Researcher: A glutamate sits beside a phenylalanine on a helix of our target, a GIY-YIG domain-containing protein from a Puniceicoccaceae bacterium.

The target sequence is: MSSYSQSGTWSVYIIRCADSTLYTGISTNVTRRFEEHTSSSPRSAKYLRGRTPLELIYAKEIGTQSEATIEERRIKALTKAQKLNLVAELS

The starting nanobody is: QVQLQESGGGLVAAGGSLRLSCAASGNISSSIYLGWYRQAPGKERELVASIFSGGTTNYADSVKGRFTISRDNAKNTVYLAMASLKPEDTAVYYCAALPLLGSGSGGGGNGVKYYWGQGTQVTVSS

How do they meet?

Modeller: Every structure and binding effect here is computed rather than measured, and numbering runs sequentially along each chain. That glutamate is target E35. On its helix, binder I32 rests against target T31, binder Y33 against target F34, and CDR2 residues F52, T56 and N58 cover the area around target E35 and T38. CDR3 runs along a target strand, from L56 to E61. Each step mutates the parent, meaning the best design so far.

Researcher: What is the impact of S53→R, in CDR2, on binding strength?

Modeller: Predicted binding is essentially unaffected, so the parent stays. Neither serine nor arginine keeps a lasting contact with the target, and the added charge apparently finds no partner.

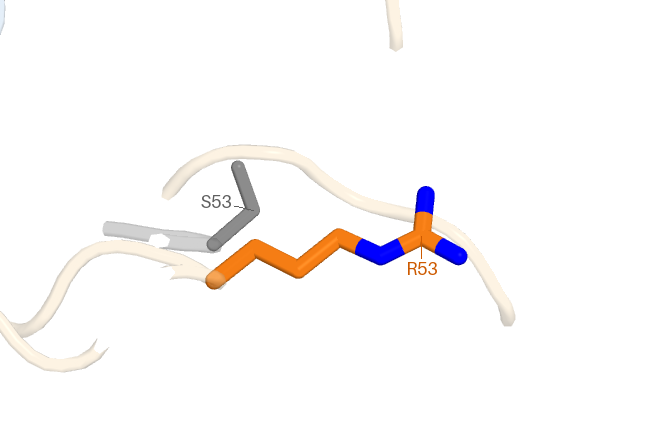
S53→R, with the old side chain gray and the new one orange; target residues, blue in these close-ups, are too distant to appear here. These views use one predicted model apiece and draw its polar contacts as dashes; the text counts only contacts that most of the models share.

Researcher: Does G104→S, in CDR3, improve binding?

Modeller: No, it is predicted to be roughly neutral, and it is not kept. The glycine only grazes target E61 and the serine has no settled contact, so little is lost or gained.

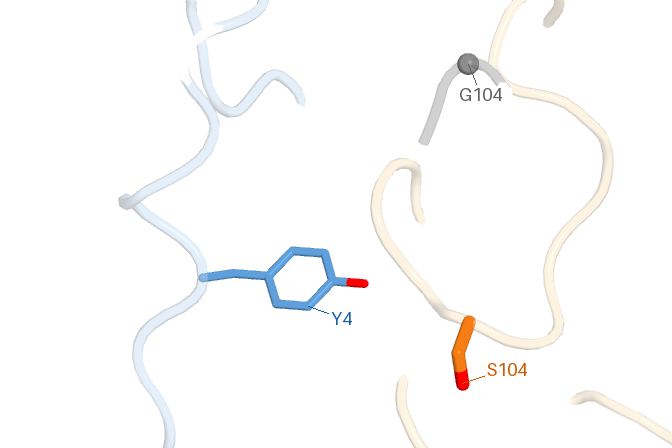
G104→S near target Y4, with the old binder overlaid on the new pose.

Researcher: Do L101→I and Y114→F together bring stronger binding than the parent's?

Modeller: No, predicted binding weakens greatly. In the parent's CDR3, L101 lies against target V30, and Y114 hydrogen-bonds to the backbone of target L56. The mutant cannot be placed reliably, so its contacts are unknown. Phenylalanine lacks the tyrosine hydroxyl, and isoleucine branches closer to the backbone than leucine; either change could be responsible.

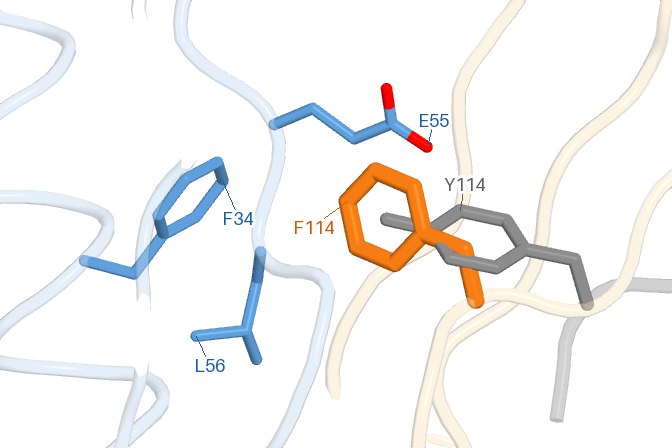
Y114→F with target F34, E55 and L56.

Researcher: What does G108→R, in CDR3, do to binding strength?

Modeller: Predicted strength increases, and this becomes the parent. Neither residue holds a steady contact with the target. Nearby binder N110, however, gains hydrogen bonds to the backbone of target I57 and A59 and packs against target Y58. Replacing a flexible glycine may favor a loop shape that brings N110 to the strand.

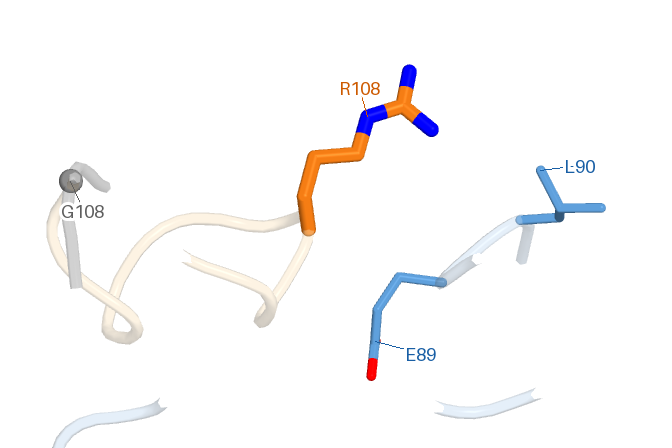
G108→R near target E89 and L90, with the old binder overlaid on the new pose.

Researcher: Does G55→R, in CDR2, improve binding?

Modeller: No, it makes modelled binding far worse. The glycine brushes target E35, while the arginine finds no stable partner. The binder shifts, losing T56's packing against target T38 and the hydrogen bonds from Y37 to target E55 and from N110 to target I57. The loop may need glycine's small size or backbone freedom here.

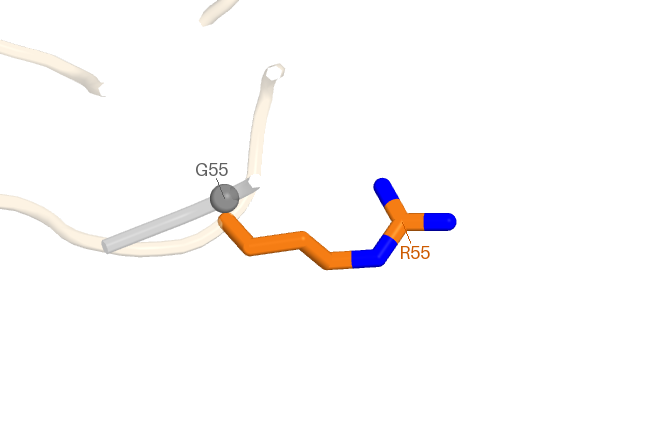
G55→R, with no target residue near enough to draw.

Researcher: Do F52→L and N58→A, both in CDR2, give stronger binding than the parent's?

Modeller: Yes, much stronger binding is predicted, and both join R108 in the parent. L52 covers target F34, E35 and T38, as the phenylalanine does. N58's hydrogen bond to the target T38 backbone and its packing on target T38 and T52 give way to A58 resting on target P53, which binder A60 no longer touches.

Meanwhile, the backbones of binder G54, G55 and T56 gain hydrogen bonds to target E35. Smaller side chains plausibly let the loop settle around the carboxylate, a good acceptor for backbone NH groups. The mutations come together, so neither gets sole credit.

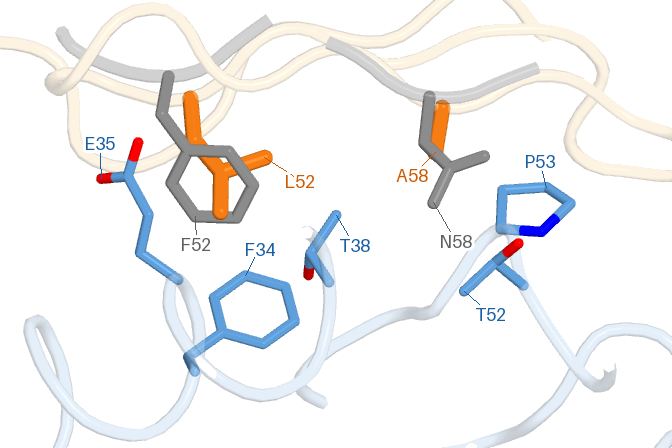
F52→L and N58→A with target F34, E35, T38, T52 and P53.

Researcher: How does G54→N affect binding strength?

Modeller: Computed strength decreases. Glycine's backbone bond to target E35 becomes a glancing contact from asparagine. Binder S53 gains a bond to that glutamate, but the G55 and T56 backbones lose theirs, and L52 leaves target F34. The serine's bond seems a poor substitute for the backbone cradle.

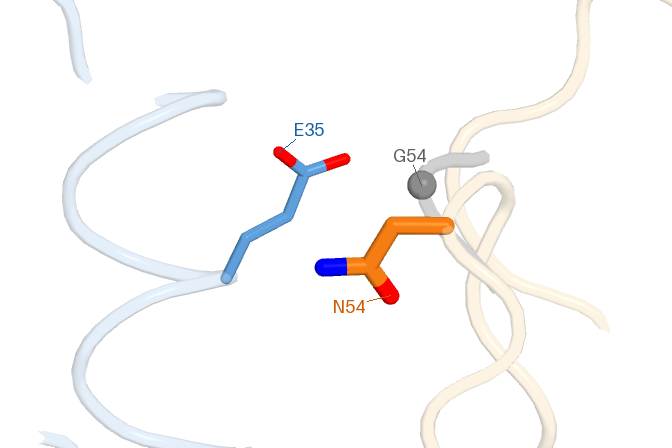
G54→N with target E35.

Researcher: Does L101→V improve binding?

Modeller: No, predicted binding is worse. In this parent the leucine reaches target Y4, V30 and A59, while the shorter valine holds none of them. Binder N110 also loses its contacts with target I57, Y58 and A59, suggesting that leucine's reach helps seat other parts of CDR3.

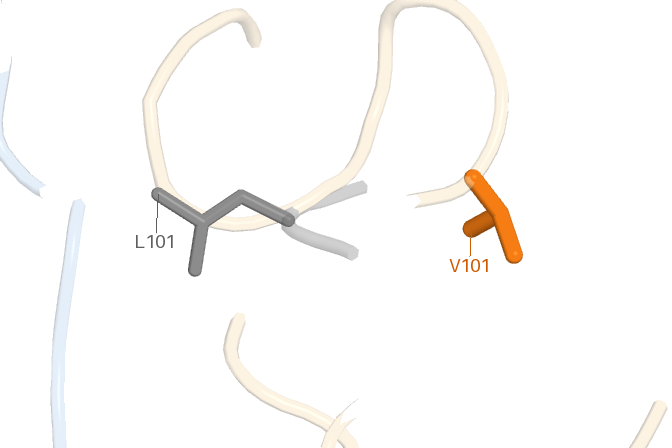
L101→V, with the old binder overlaid on the new pose and no target residue within drawing range.

Researcher: Does V112→I, in CDR3, strengthen binding over the parent?

Modeller: No, modelled binding weakens. Both side chains lie along target L56, I57, Y58 and A59. Binder L101 moves from target A59 to L56, and framework L47 gains contact with target E55. The extra methyl group may disturb a close fit, though the contacts do not clearly explain the loss.

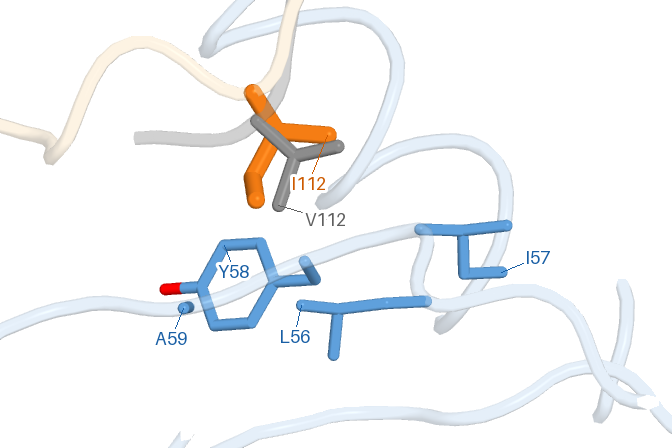
V112→I with target L56, I57, Y58 and A59.

Researcher: What is the impact of I32→V in CDR1 with N110→L in CDR3?

Modeller: Predicted binding strength falls. V32 keeps target T31 and adds F34. L110 touches target V30 and A59, but cannot make the asparagine's hydrogen bonds to the backbone of target I57, A59 and V87. Binder G111 and L101 also lose their hold on target A59. Removing the amide is the likelier cause, although this pair does not isolate it.

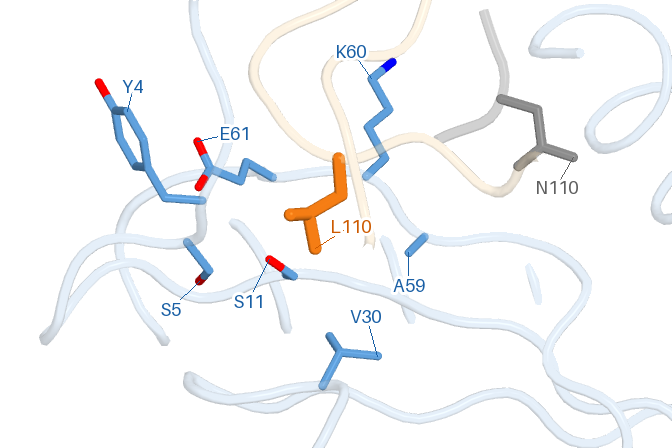
N110→L with target residues including V30, A59 and K60, the old binder overlaid on the new pose.

Researcher: Do S53→A and G54→P improve binding?

Modeller: No, they make predicted binding much worse. Serine's light touch on target T31 and E35 disappears, as do the backbone bonds from binder G54 and G55 to E35. The binder repositions: I32 and L52 lose target T31 and F34 respectively, while Y33, L98 and L100 find new contacts. Proline has no backbone NH and restricts the loop's shape, which could explain the result, but the alanine may contribute.

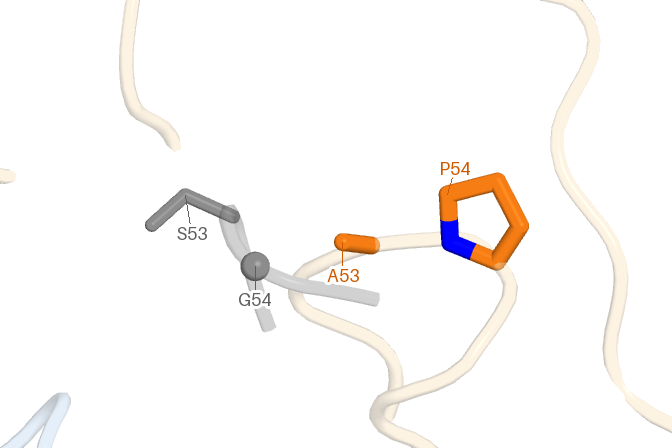
S53→A and G54→P, with the old binder overlaid on the new pose and no target residue close enough to show.

Researcher: Does G111→F, in CDR3, bring stronger binding than the parent's?

Modeller: No, computed binding weakens sharply. The backbone bond to target A59 survives, and the ring adds packing against target A59 and K60. Yet binder L101 loses target A59, N110 loses its bond to target I57, and G55 its bond to target E35. Making room for the ring appears to cost more than its packing returns.

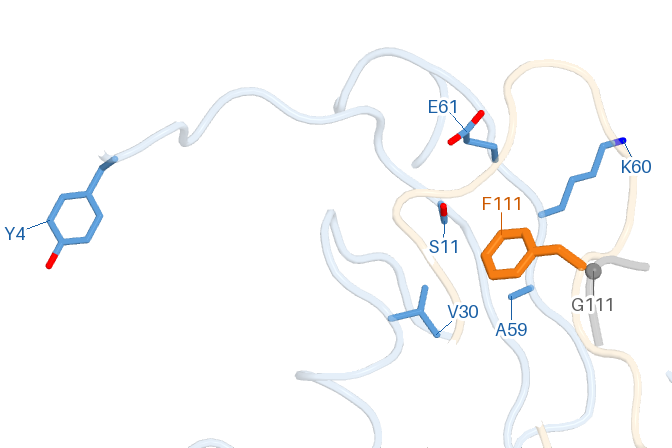
G111→F with target residues including Y4, V30, A59 and K60.

Researcher: What happens to binding strength with G54→N plus G102→Y?

Modeller: It is predicted to decrease. N54 lies against target E35 and binder S53 bonds to it, but the hydrogen bonds from binder positions 54 to 56 are gone. In CDR3, G102's backbone bond to target Y4 is lost, and the tyrosine makes no lasting contact. Since G54→N is unfavorable alone, the tyrosine's share is unclear.

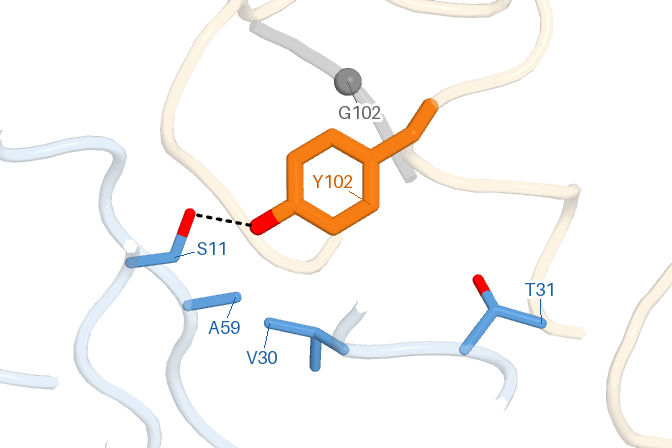
G102→Y with target S11, V30, T31 and A59, the old binder overlaid on the new pose.

Researcher: Do G111→K and Y114→T improve binding?

Modeller: No, modelled binding is far worse. K111 retains the backbone bond to target A59 and adds nothing. Y114 both packs against target L56 and bonds to its backbone, whereas threonine, probably too short, does neither. The CDR2 backbone also releases target E35, so changes at the strand seem to carry across to the helix.

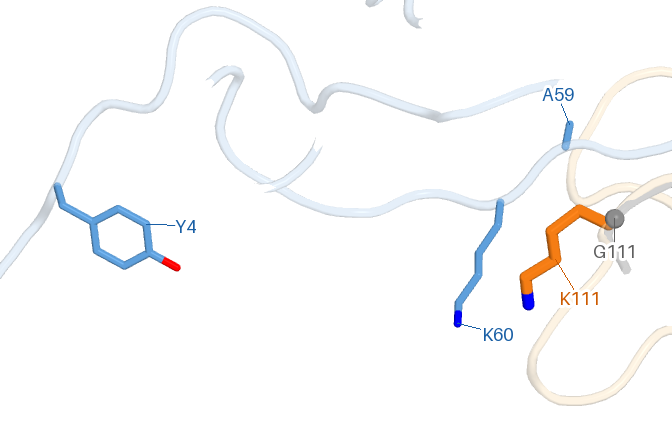
G111→K with target Y4, A59 and K60.

Researcher: Does Y59→H, in CDR2, give stronger binding than the parent's?

Modeller: No, predicted binding about matches the parent, which stays. Either ring only skims target T52 and P53, consistent with a position at the rim of the interface.

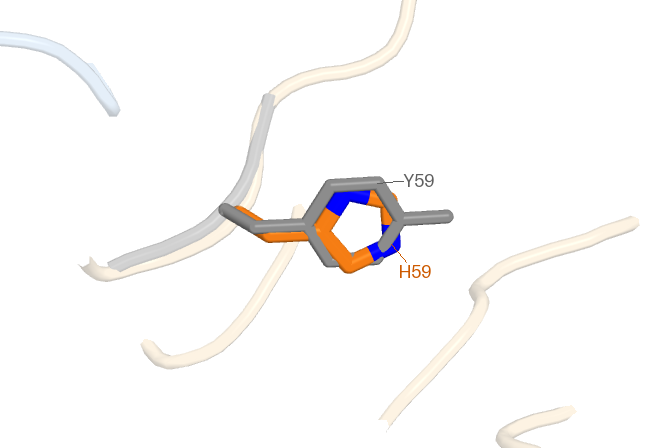
Y59→H, with no target residue near enough to draw.

Researcher: How do G109→T and Y114→T affect binding strength?

Modeller: Predicted strength drops steeply. G109 pairs backbone to backbone with target L90, while T109 merely grazes target A59 and K60. T114 again loses target L56. Binder N110 also lets go of target I57 and Y58, and I32 of target T31. Every step replacing Y114 fares much worse, though always with another mutation alongside.

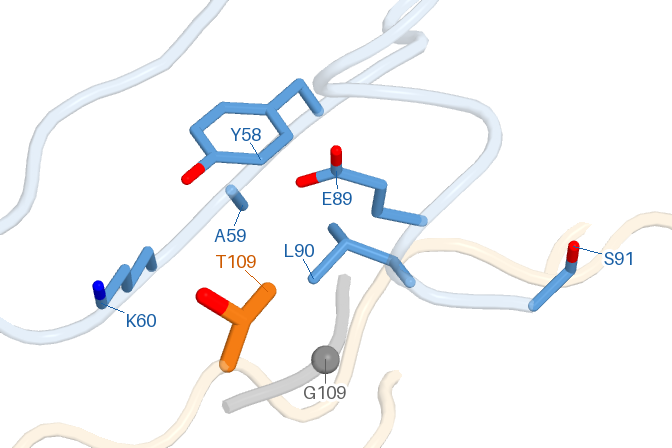
G109→T with target Y58, A59, K60, E89, L90 and S91.

Researcher: Does Y59→D improve binding?

Modeller: No, the prediction is roughly neutral, and the parent is unchanged. Aspartate keeps the same faint contact with target T52 and P53. Binder G55 loses its backbone bond to target E35, which suggests that this bond can be spared while its neighbors hold.

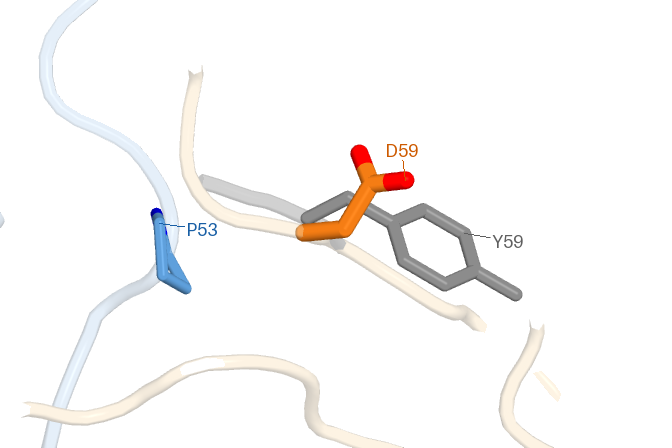
Y59→D with target P53.

Researcher: Does L52→G bring stronger binding than the parent's?

Modeller: No, binding is expected to be far weaker. Leucine's packing against target F34, E35 and T38 vanishes, and the binder shifts. Its S53 bonds to target E35, but the backbones of G54, G55 and T56 all let go. The leucine probably both covers the helix and braces the loop around the glutamate.

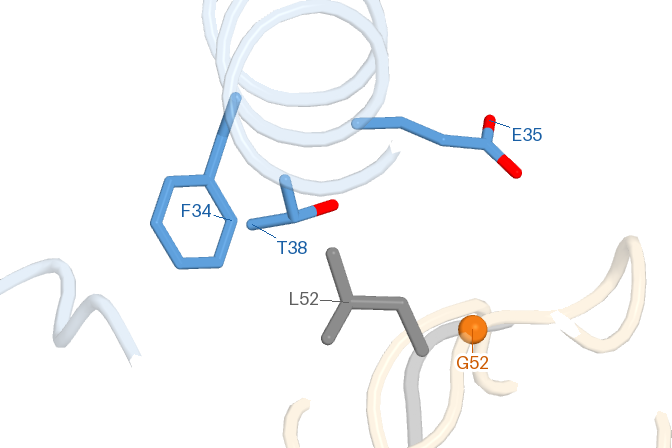
L52→G with target F34, E35 and T38.

Researcher: Which design comes out best overall?

Modeller: The one carrying F52→L, N58→A and G108→R. It is predicted to bind far better than the start, and its interface is modelled with confidence.

Its sequence is: QVQLQESGGGLVAAGGSLRLSCAASGNISSSIYLGWYRQAPGKERELVASILSGGTTAYADSVKGRFTISRDNAKNTVYLAMASLKPEDTAVYYCAALPLLGSGSGGRGNGVKYYWGQGTQVTVSS

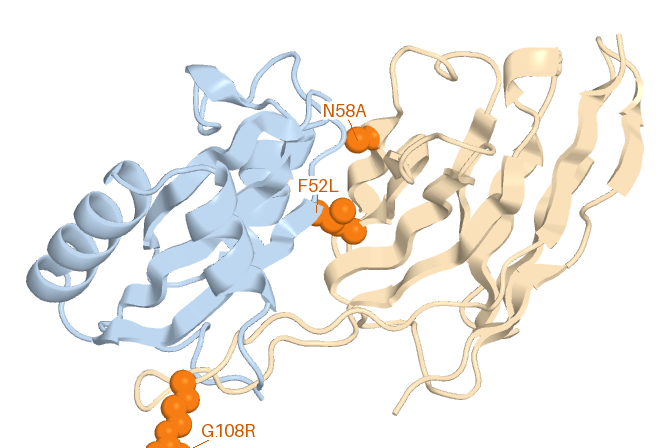
The whole final complex, with the target pale blue, the binder pale orange and side chains that differ from the start as orange spheres.

Researcher: So what does this target want from a binder?

Modeller: At the helix, the predictions favor a CDR2 backbone wrapped around target E35, with glycines at binder positions 54 and 55 and T56 adding its hydroxyl. They favor a hydrophobic side chain at binder position 52, best seen as leucine paired with alanine at 58. Binder I32 and Y33 cover target T31 and F34, while framework Y37 and L47 meet target E55 and P53.

At the strand, they favor a CDR3 that bonds to the target's backbone through the amide of N110, the backbone of G111 and the hydroxyl of Y114, with leucine at 101 and valine at 112 providing the packing. Arginine at 108 seems to help indirectly. The case for N110 and Y114 rests on contacts and paired mutations, so it is less certain.

The substitutions S53→R, G104→S, Y59→H and Y59→D make little predicted difference. The predictions argue against removing the side chain at binder position 52, shortening L101, enlarging V112, or adding bulk at G54, G55 or G111, where a larger residue comes at the expense of hydrogen bonds elsewhere in the interface.